The binder covers a sheet of strands and the neighboring loops on a DUF6265 domain-containing protein from Cytophagales. Aromatic and other oily side chains share this surface with charged and polar ones.

Target sequence: MRSILLYLGLGICLGFSAQDDNSLEQLDWLTGTWERTDVHPGSKGYEQWQYDGTMLIGSGISMKGIDTTFVEKLRVEVIENEIYYVAEVPNNARPTLFRVTKLRPNFMQCENPEHDFPKMIVYERTGEQLKAIISAGDKGMTFLFKKID

Starting binder: MAALGLHMFLDDVHYELSVSEESNEAVLNAYLETVSELHEIIDFKEPELKKILDDFQKEMDELLKERKARRGQ

A model of the two together, with the target as the first chain:
């Protein structure tokens, strides 16, 4: 009779592992190739994301006609039991890290209060549409994408 | 979106200025106000942000010079 209570307590402690909360498989909804829809003539924008079994790897691309005008390397990874959105840009010596502060189905919010702009990045998926919001305080910009693969 | 978003926004502002005789003045002014506010909050800790804003400012100066020359005739 007393042995059952001991096993139940141990099982409960193991069941609260943070591994499920930090699983990047929960970001599967972000994978794919996203083409910006709210563009002006002659311009194109893309974000591409894939899960490699460990992290999400992505890129942000801007084009004018056939010419690439901007490239940003991106990833989402676990660092010391926290989820980070990581950006690498051509002229910066170091990556910029945004801590993922909210994560739920079809929604990710990440923040870096020490970054000038943006301090916050939000992705929200609705069907085959993706909304990306960048902000610092009450200043923000919204971009709309559609899934093309 | 960390730096791509700012780049895309400023590219949108540049386009609106390049076609301004066909654009809504209120929309253009809202874009320019946002750019002014970005200059106030960016203290150039990140070289890429500074480059993006500096490149935009050079393009803006050229567009404004072209408009002035066109109207000054």
């Amino acid at each position: 009779m007393r042995s059952i209570l001991l096993y139940l307590g141990l099982g409960i402690c193991l069941g609260f592992s943070a591994q499920d909360d930090n699983s990047l498989e929960q970001l599967d909804w972000l994978t794919g190739t996203w083409e910006r829809t709210d563009v002006h003539p002659g311009s194109k924008g893309y974000e591409q994301w894939q899960y490699d079994g460990t992290m999400l790897i992505g890129s942000g691309i801007s084009m004018k006609g056939i010419d690439t005008t901007f490239v940003e390397k991106l990833r989402v990874e676990v660092i010391e039991n926290e989820i980070y959105y990581v950006a690498e840009v051509p002229n910066n010596a170091r990556p910029t890290l945004f801590r993922v502060t909210k994560l739920r189905p079809n929604f990710m919010q990440c923040e870096n209060p020490e970054h000038d702009f943006p301090k916050m990045i939000v992705y929200e998926r609705t069907g085959e549409q993706l909304k990306a919001i960048i902000s610092a305080g009450d200043k923000g910009m919204t971009f709309l994408f559609k899934k093309i693969d | 979106m960390a730096a791509l978003g700012l780049h895309m926004f400023l590219d949108d502002v540049h386009y609106e200025l390049s076609v301004s005789e066909e654009s809504n003045e209120a929309v253009l002014n809202a874009y320019l106000e946002t750019v002014s506010e970005l200059h106030e909050i960016i203290d150039f800790k990140e070289p890429e942000l500074k480059k993006i804003l500096d490149d935009f400012q050079k393009e803006m100066d050229e567009l404004l010079k072209e408009r002035k020359a066109r109207r000054g005739q």

The binder's N-terminus and helix 1 lie along the strands, while helix 2, the following loop and helix 3 reach the target's loops and strand edges. All structures and outcomes here come from computer prediction, and none was measured at the bench. Every mutation is in the binder, and each round is compared with the best design so far.

## Round 1

What does A3→K/D11→P/E48→K do?

Result: It is predicted to weaken binding sharply, and no reliable pose emerges. A3 sat against target F70, D11 paired with target K64, and E48 hydrogen-bonded to target N91. Proline may disrupt helix 1 and lysine may crowd position 3, but the effects cannot be separated.

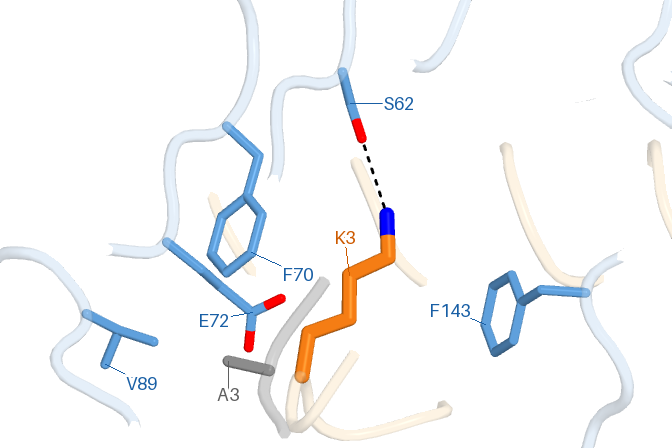
A3→K near target F70 and E72, with the old side chain gray, the new one orange and target residues blue. Each close-up shows one of several predicted models, with close polar atoms joined by dashes; the description keeps to bonds found in a majority of the models.

## Round 2

How does A2→G/E46→Y fare?

Result: Predicted binding is essentially unchanged, so neither mutation stays. Glycine gives up alanine's contact with target F98 and its backbone hydrogen bond to target E72. Y46 lies against target H115 and D116 and bonds to the backbone of target E114, which may offset the loss.

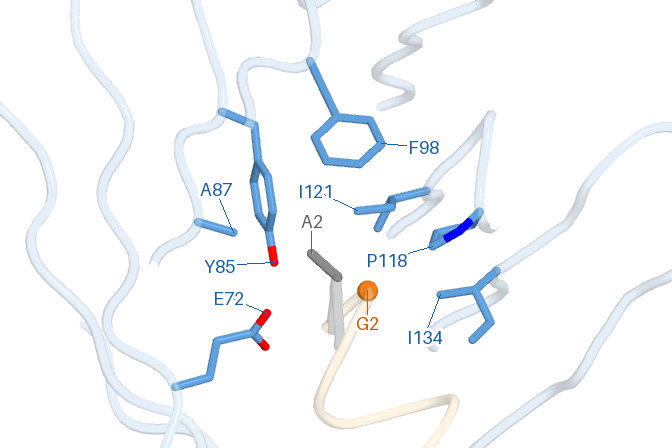
A2→G among target E72, F98, P118 and I121.

## Round 3

What happens with E46→D/E48→M?

Result: The variant is predicted to bind more tightly, and both mutations carry forward. The shorter D46 keeps touching target H115 and adds a hydrogen bond to target N92. At the start of helix 3, M48 loses glutamate's hydrogen bond to target N91 but still rests on target F70 and V89, oily neighbors that probably suit an uncharged side chain.

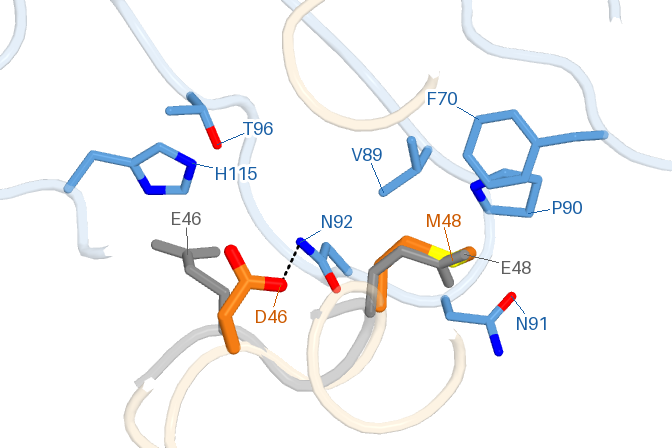
E48→M and E46→D beside target F70, V89, N92 and H115.

## Round 4

What comes of F44→K/K58→E/E59→K?

Result: This set is predicted to strengthen binding and joins the best design so far. Loop residue K44 only grazes target D116, and the helix 3 pair makes no lasting target contact. Elsewhere, binder L6 reaches target F117, binder L49 meets target H115, and binder H7 bonds to target S62, so the benefit may be indirect.

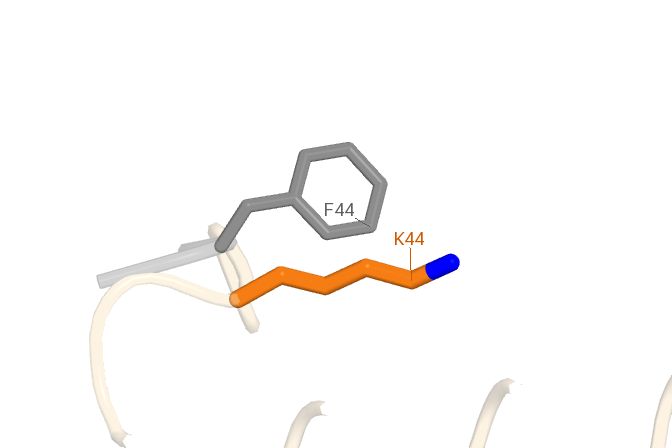
F44→K, with no target residue close enough to show.

## Round 5

Where does L4→W/M8→L/I42→Y lead?

Result: We expect a much weaker binder, and the set is dropped. W4 spreads beyond leucine's site at target G60 and S62 to reach target E47 and F145, while binder M1 loses its hold on target E47. The bulky ring may be displacing the N-terminus. L8 retains methionine's partners, but Y42 loses isoleucine's contact with target F117.

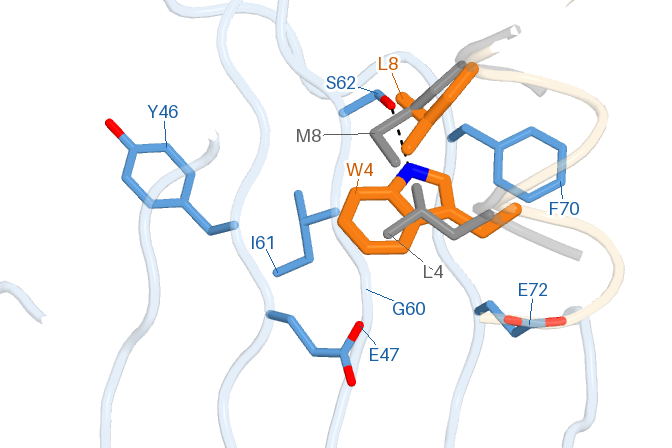
L4→W and M8→L, with target E47, G60, S62 and F70.

## Round 6

What is the effect of A2→I/A3→E/M8→I?

Result: Predicted binding falls steeply, leaving no dependable pose, and nothing is kept. Both alanines made backbone hydrogen bonds to target E72, and M8 lay on target R36 and F143. Isoleucine may crowd position 2, and E3 would bring negative charge near target E72, though both explanations are guesses.

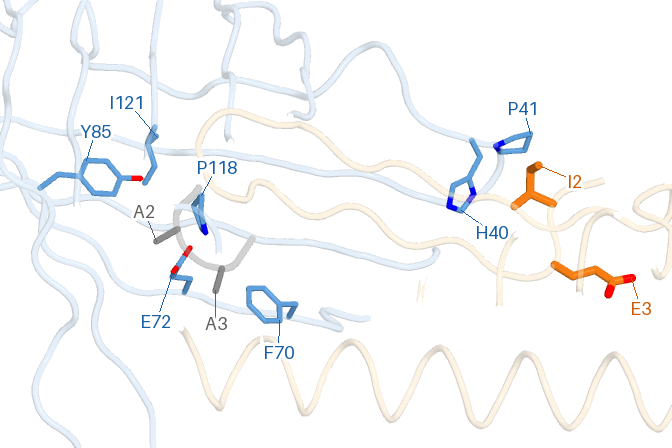
A2→I and A3→E overlaid on the earlier pose, near target F70, E72 and Y85.

## Round 7

How about A2→V/D11→T/K44→Y?

Result: These are predicted to weaken binding and are set aside. V2 adds contacts with target A87 and V89, but binder M1 loses its bond to target Y123 and its contact with target F145. T11 gives up aspartate's hydrogen bond to target H40. Y44, like lysine, just brushes target D116.

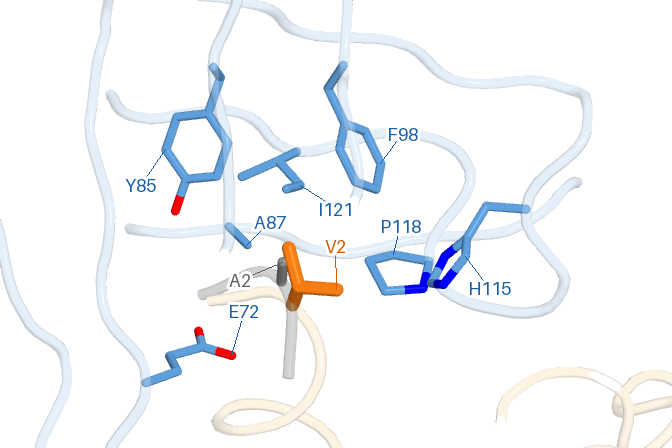
A2→V near target E72, A87 and F98.

## Round 8

What does K44→F/L53→F change?

Result: The pair is expected to make a weaker binder, so the best design so far stands. Neither phenylalanine holds a steady contact with the target. Binder L38 slips off target M141, but the contacts offer little further explanation.

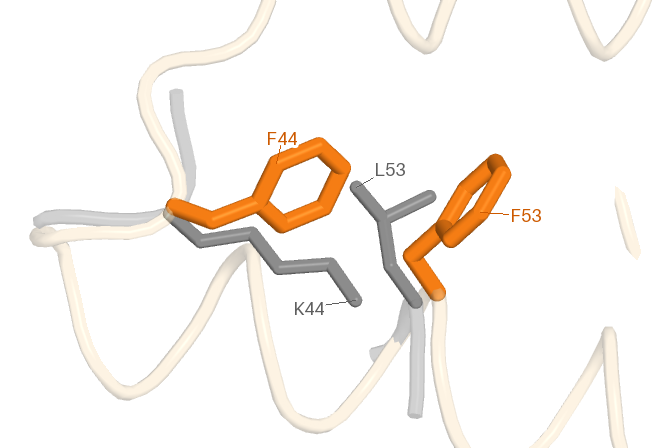
K44→F and L53→F, with no target residue within drawing range.

## Round 9

What follows from F9→L/Y15→L/L38→M?

Result: The variant is predicted to bind far more weakly and is discarded. L9 still touches target M141. L15 keeps target H40 but loses tyrosine's contact with target P41, and in helix 2, M38 leaves target F117 and M141. All the new residues are hydrophobic, which suggests that shape matters as well as oiliness.

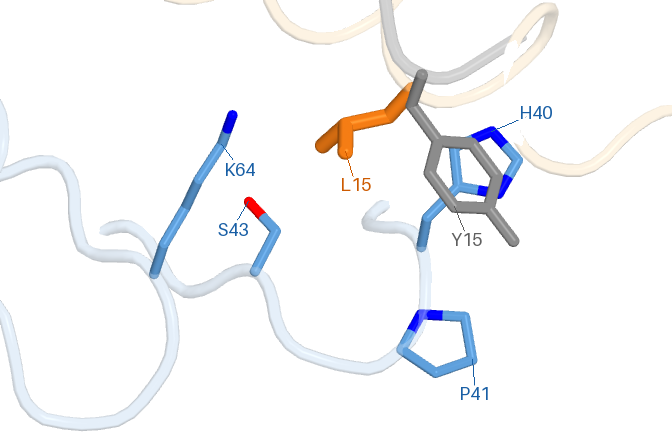
Y15→L beside target H40 and P41.

## Round 10

How does the design respond to A2→P/M8→I/L38→E?

Result: A large loss of binding is predicted, with no trustworthy pose, and the set is dropped. Proline removes the backbone NH at position 2, where alanine bonded to target E72. E38 puts a charge where leucine met oily target F117 and M141. I8 appears again, still not tested alone.

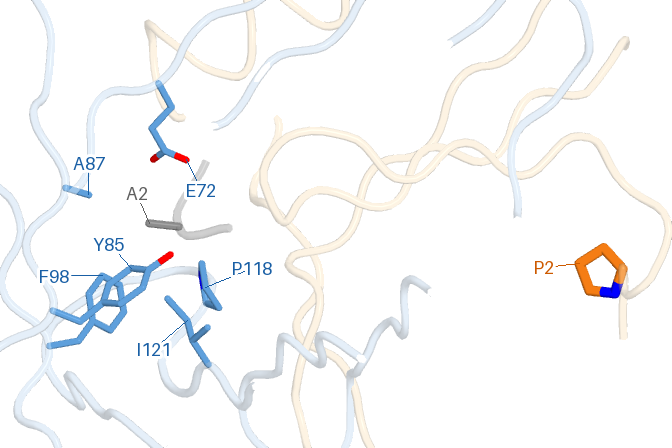
A2→P overlaid on the earlier pose, near target E72, Y85 and F98.

## Round 11

What do we get from N24→D/K68→R?

Result: Binding is predicted to stay about level, and neither is adopted. These positions, in helices 2 and 3, make no steady target contact before or after. Contacts shift elsewhere, with binder L49 gaining target F117 as binder L6 and L38 lose it.

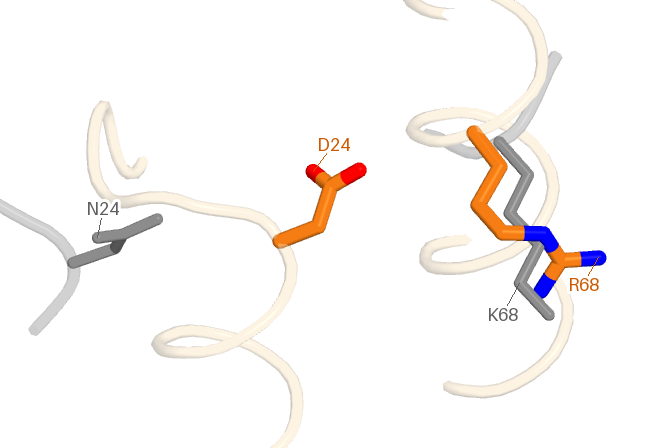
N24→D and K68→R with the old binder overlaid on the new pose, and no target residue near enough to show.

## Round 12

What about H39→L/D43→E?

Result: Weaker binding is predicted, so both are left behind. Position 39 stays clear of the target. E43, like aspartate, makes a backbone hydrogen bond to target D116 while holding a like charge close to it. These unchanged contacts do not explain the decline.

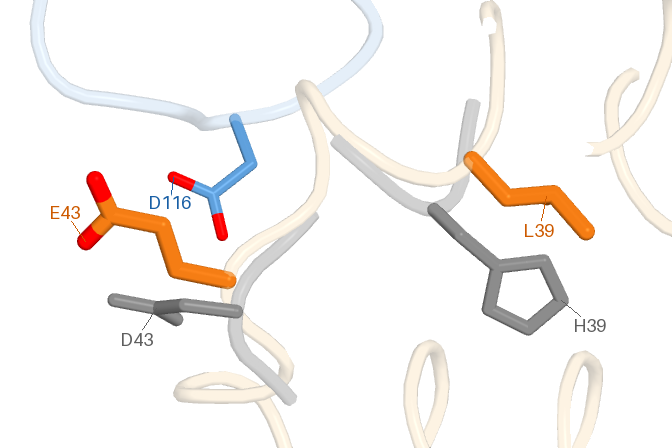
D43→E and H39→L, shown with target D116.

## Round 13

How does F9→R/Y15→T turn out?

Result: This is expected to be a weaker binder and is not kept. R9 touches target M141 and F143 and bonds to the backbone of target T142, but its positive charge approaches target R36. T15 bonds to target K64 while losing target P41. The new hydrogen bonds apparently fail to make up for the aromatic rings.

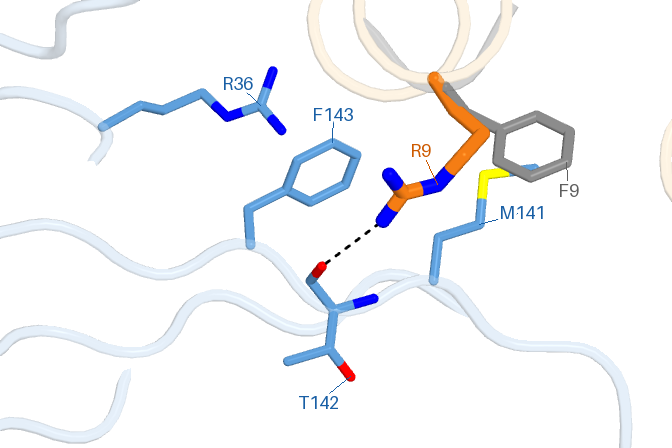
R9 from the F9→R mutation, with target R36, M141, T142 and F143.

## Round 14

What happens with K44→F/M48→E/K59→E?

Result: Restoring these starting residues is predicted to weaken binding, so the best design so far stays. E48 loses methionine's packing on target F70 and V89, consistent with that patch preferring a nonpolar partner. F44 only skims target D116 and E59 has no steady contact, yet the contacts gained in round 4 disappear.

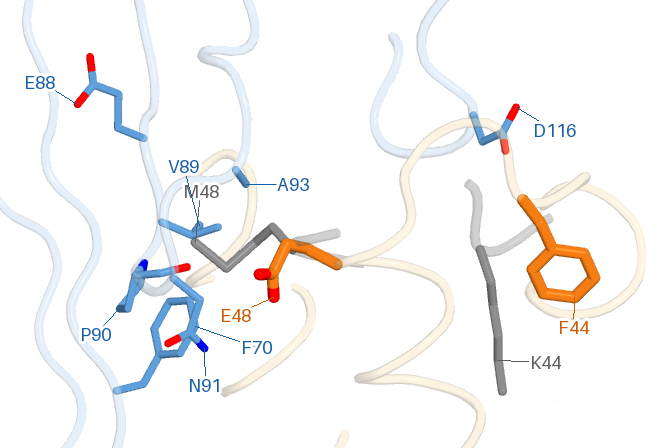
M48→E and K44→F, with target F70, V89, N91 and D116.

## Round 15

What does D11→E/D12→E/L38→K bring?

Result: The design is predicted to bind much more weakly, and the set is dropped. E11 loses its hydrogen bond to target H40. E12 picks one up but gives up aspartate's salt bridge with target R36, so acid length may matter. K38 leaves target F117 and scarcely reaches target M141.

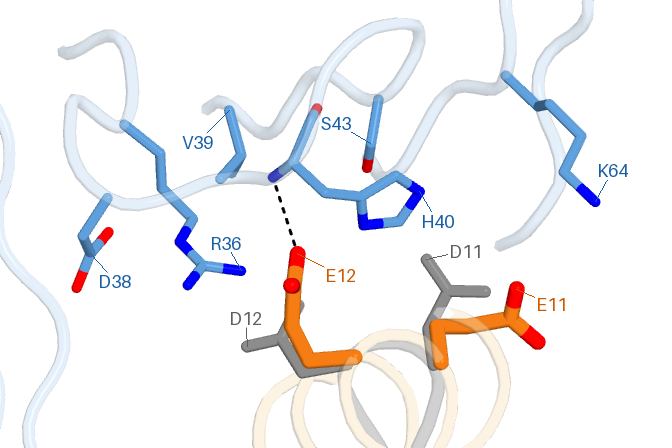
D12→E and D11→E near target R36, H40 and K64.

## Round 16

Where does L6→M/D46→L/P47→Y take the design?

Result: Predicted binding drops substantially, and none is retained. M6 keeps target F117 and adds target M141, but binder L38 loses target F117. L46 and Y47 lose even the light contacts of their predecessors. Aspartate followed by proline often starts a helix well, so replacing them may unsettle helix 3.

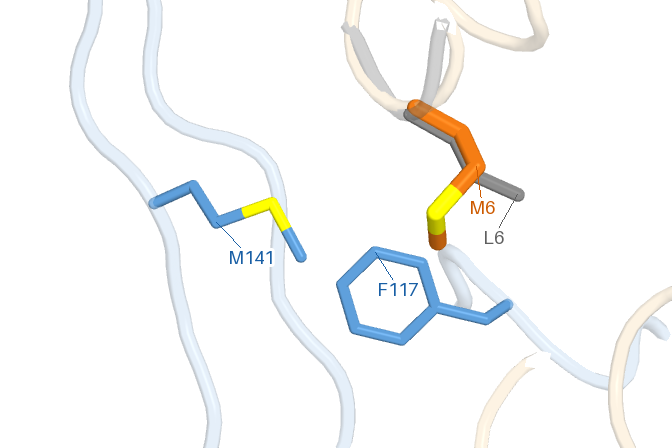
L6→M next to target F117 and M141.

## Round 17

What is the outcome of N24→D/K44→F/L53→F?

Result: The combination is predicted to strengthen binding and is carried forward. D24 and F53 make no steady target contact, but the backbone of binder F44, K45 and D46 now hydrogen-bonds to target D116. Binder E40 also forms a salt bridge with target K139.

Only N24→D separates this variant from round 8, yet it brought no predicted gain alongside K68→R in round 11. Its effect seems to depend on context, perhaps through how the loop is positioned.

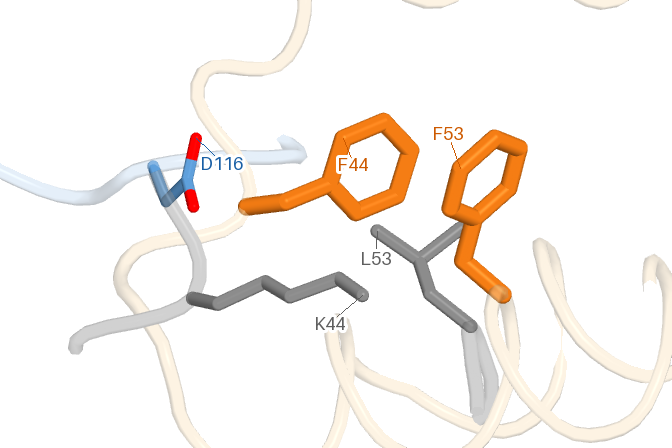
K44→F and L53→F, shown with target D116.

## What the target wants

The best design overall comes from round 17. It carries N24→D/E46→D/E48→M/L53→F/K58→E/E59→K, has a confidently modelled interface, and is predicted to bind much more tightly than the start.

Final binder: MAALGLHMFLDDVHYELSVSEESDEAVLNAYLETVSELHEIIDFKDPMLKKIFDDFQEKMDELLKERKARRGQ

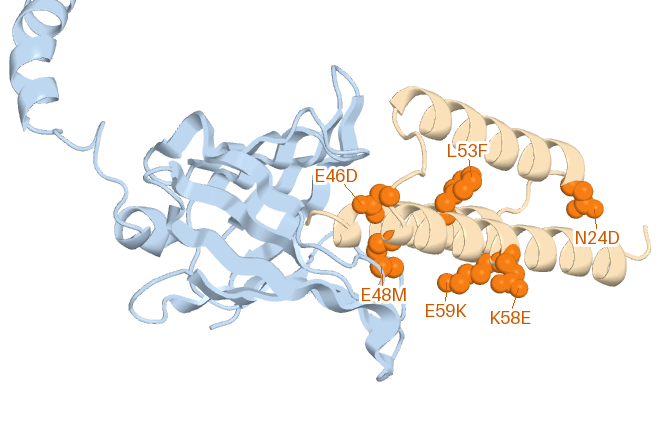
The final complex, with the target pale blue, the binder pale orange and side chains that differ from the start as orange spheres.

Mutations were always tested in groups, so single-position preferences are inferences. At the binder's N-terminus, the predictions favor M1 nestled against target Y123, F143 and F145, small residues at 2 and 3, and leucine at 4, with this stretch of backbone bonding to target E72.

Along binder helix 1, they favor M8 on target F143, aromatic F9 and Y15 on target M141 and P41, and short acids at 11 and 12 for target H40 and R36.

Farther along, they favor hydrophobic binder residues at 41, 42 and 49 around target F117, a loop backbone that bonds to target D116, aspartate at 46 near target N92, and methionine at 48 on target F70 and V89. Binder L38 is worth keeping too: its target contacts fade in the final model, but every set replacing it is predicted to bind far more weakly.

The predictions argue against bulk at binder positions 2 to 4, proline at 2 or 11, charge at 38 or 48, and positive charge near target R36.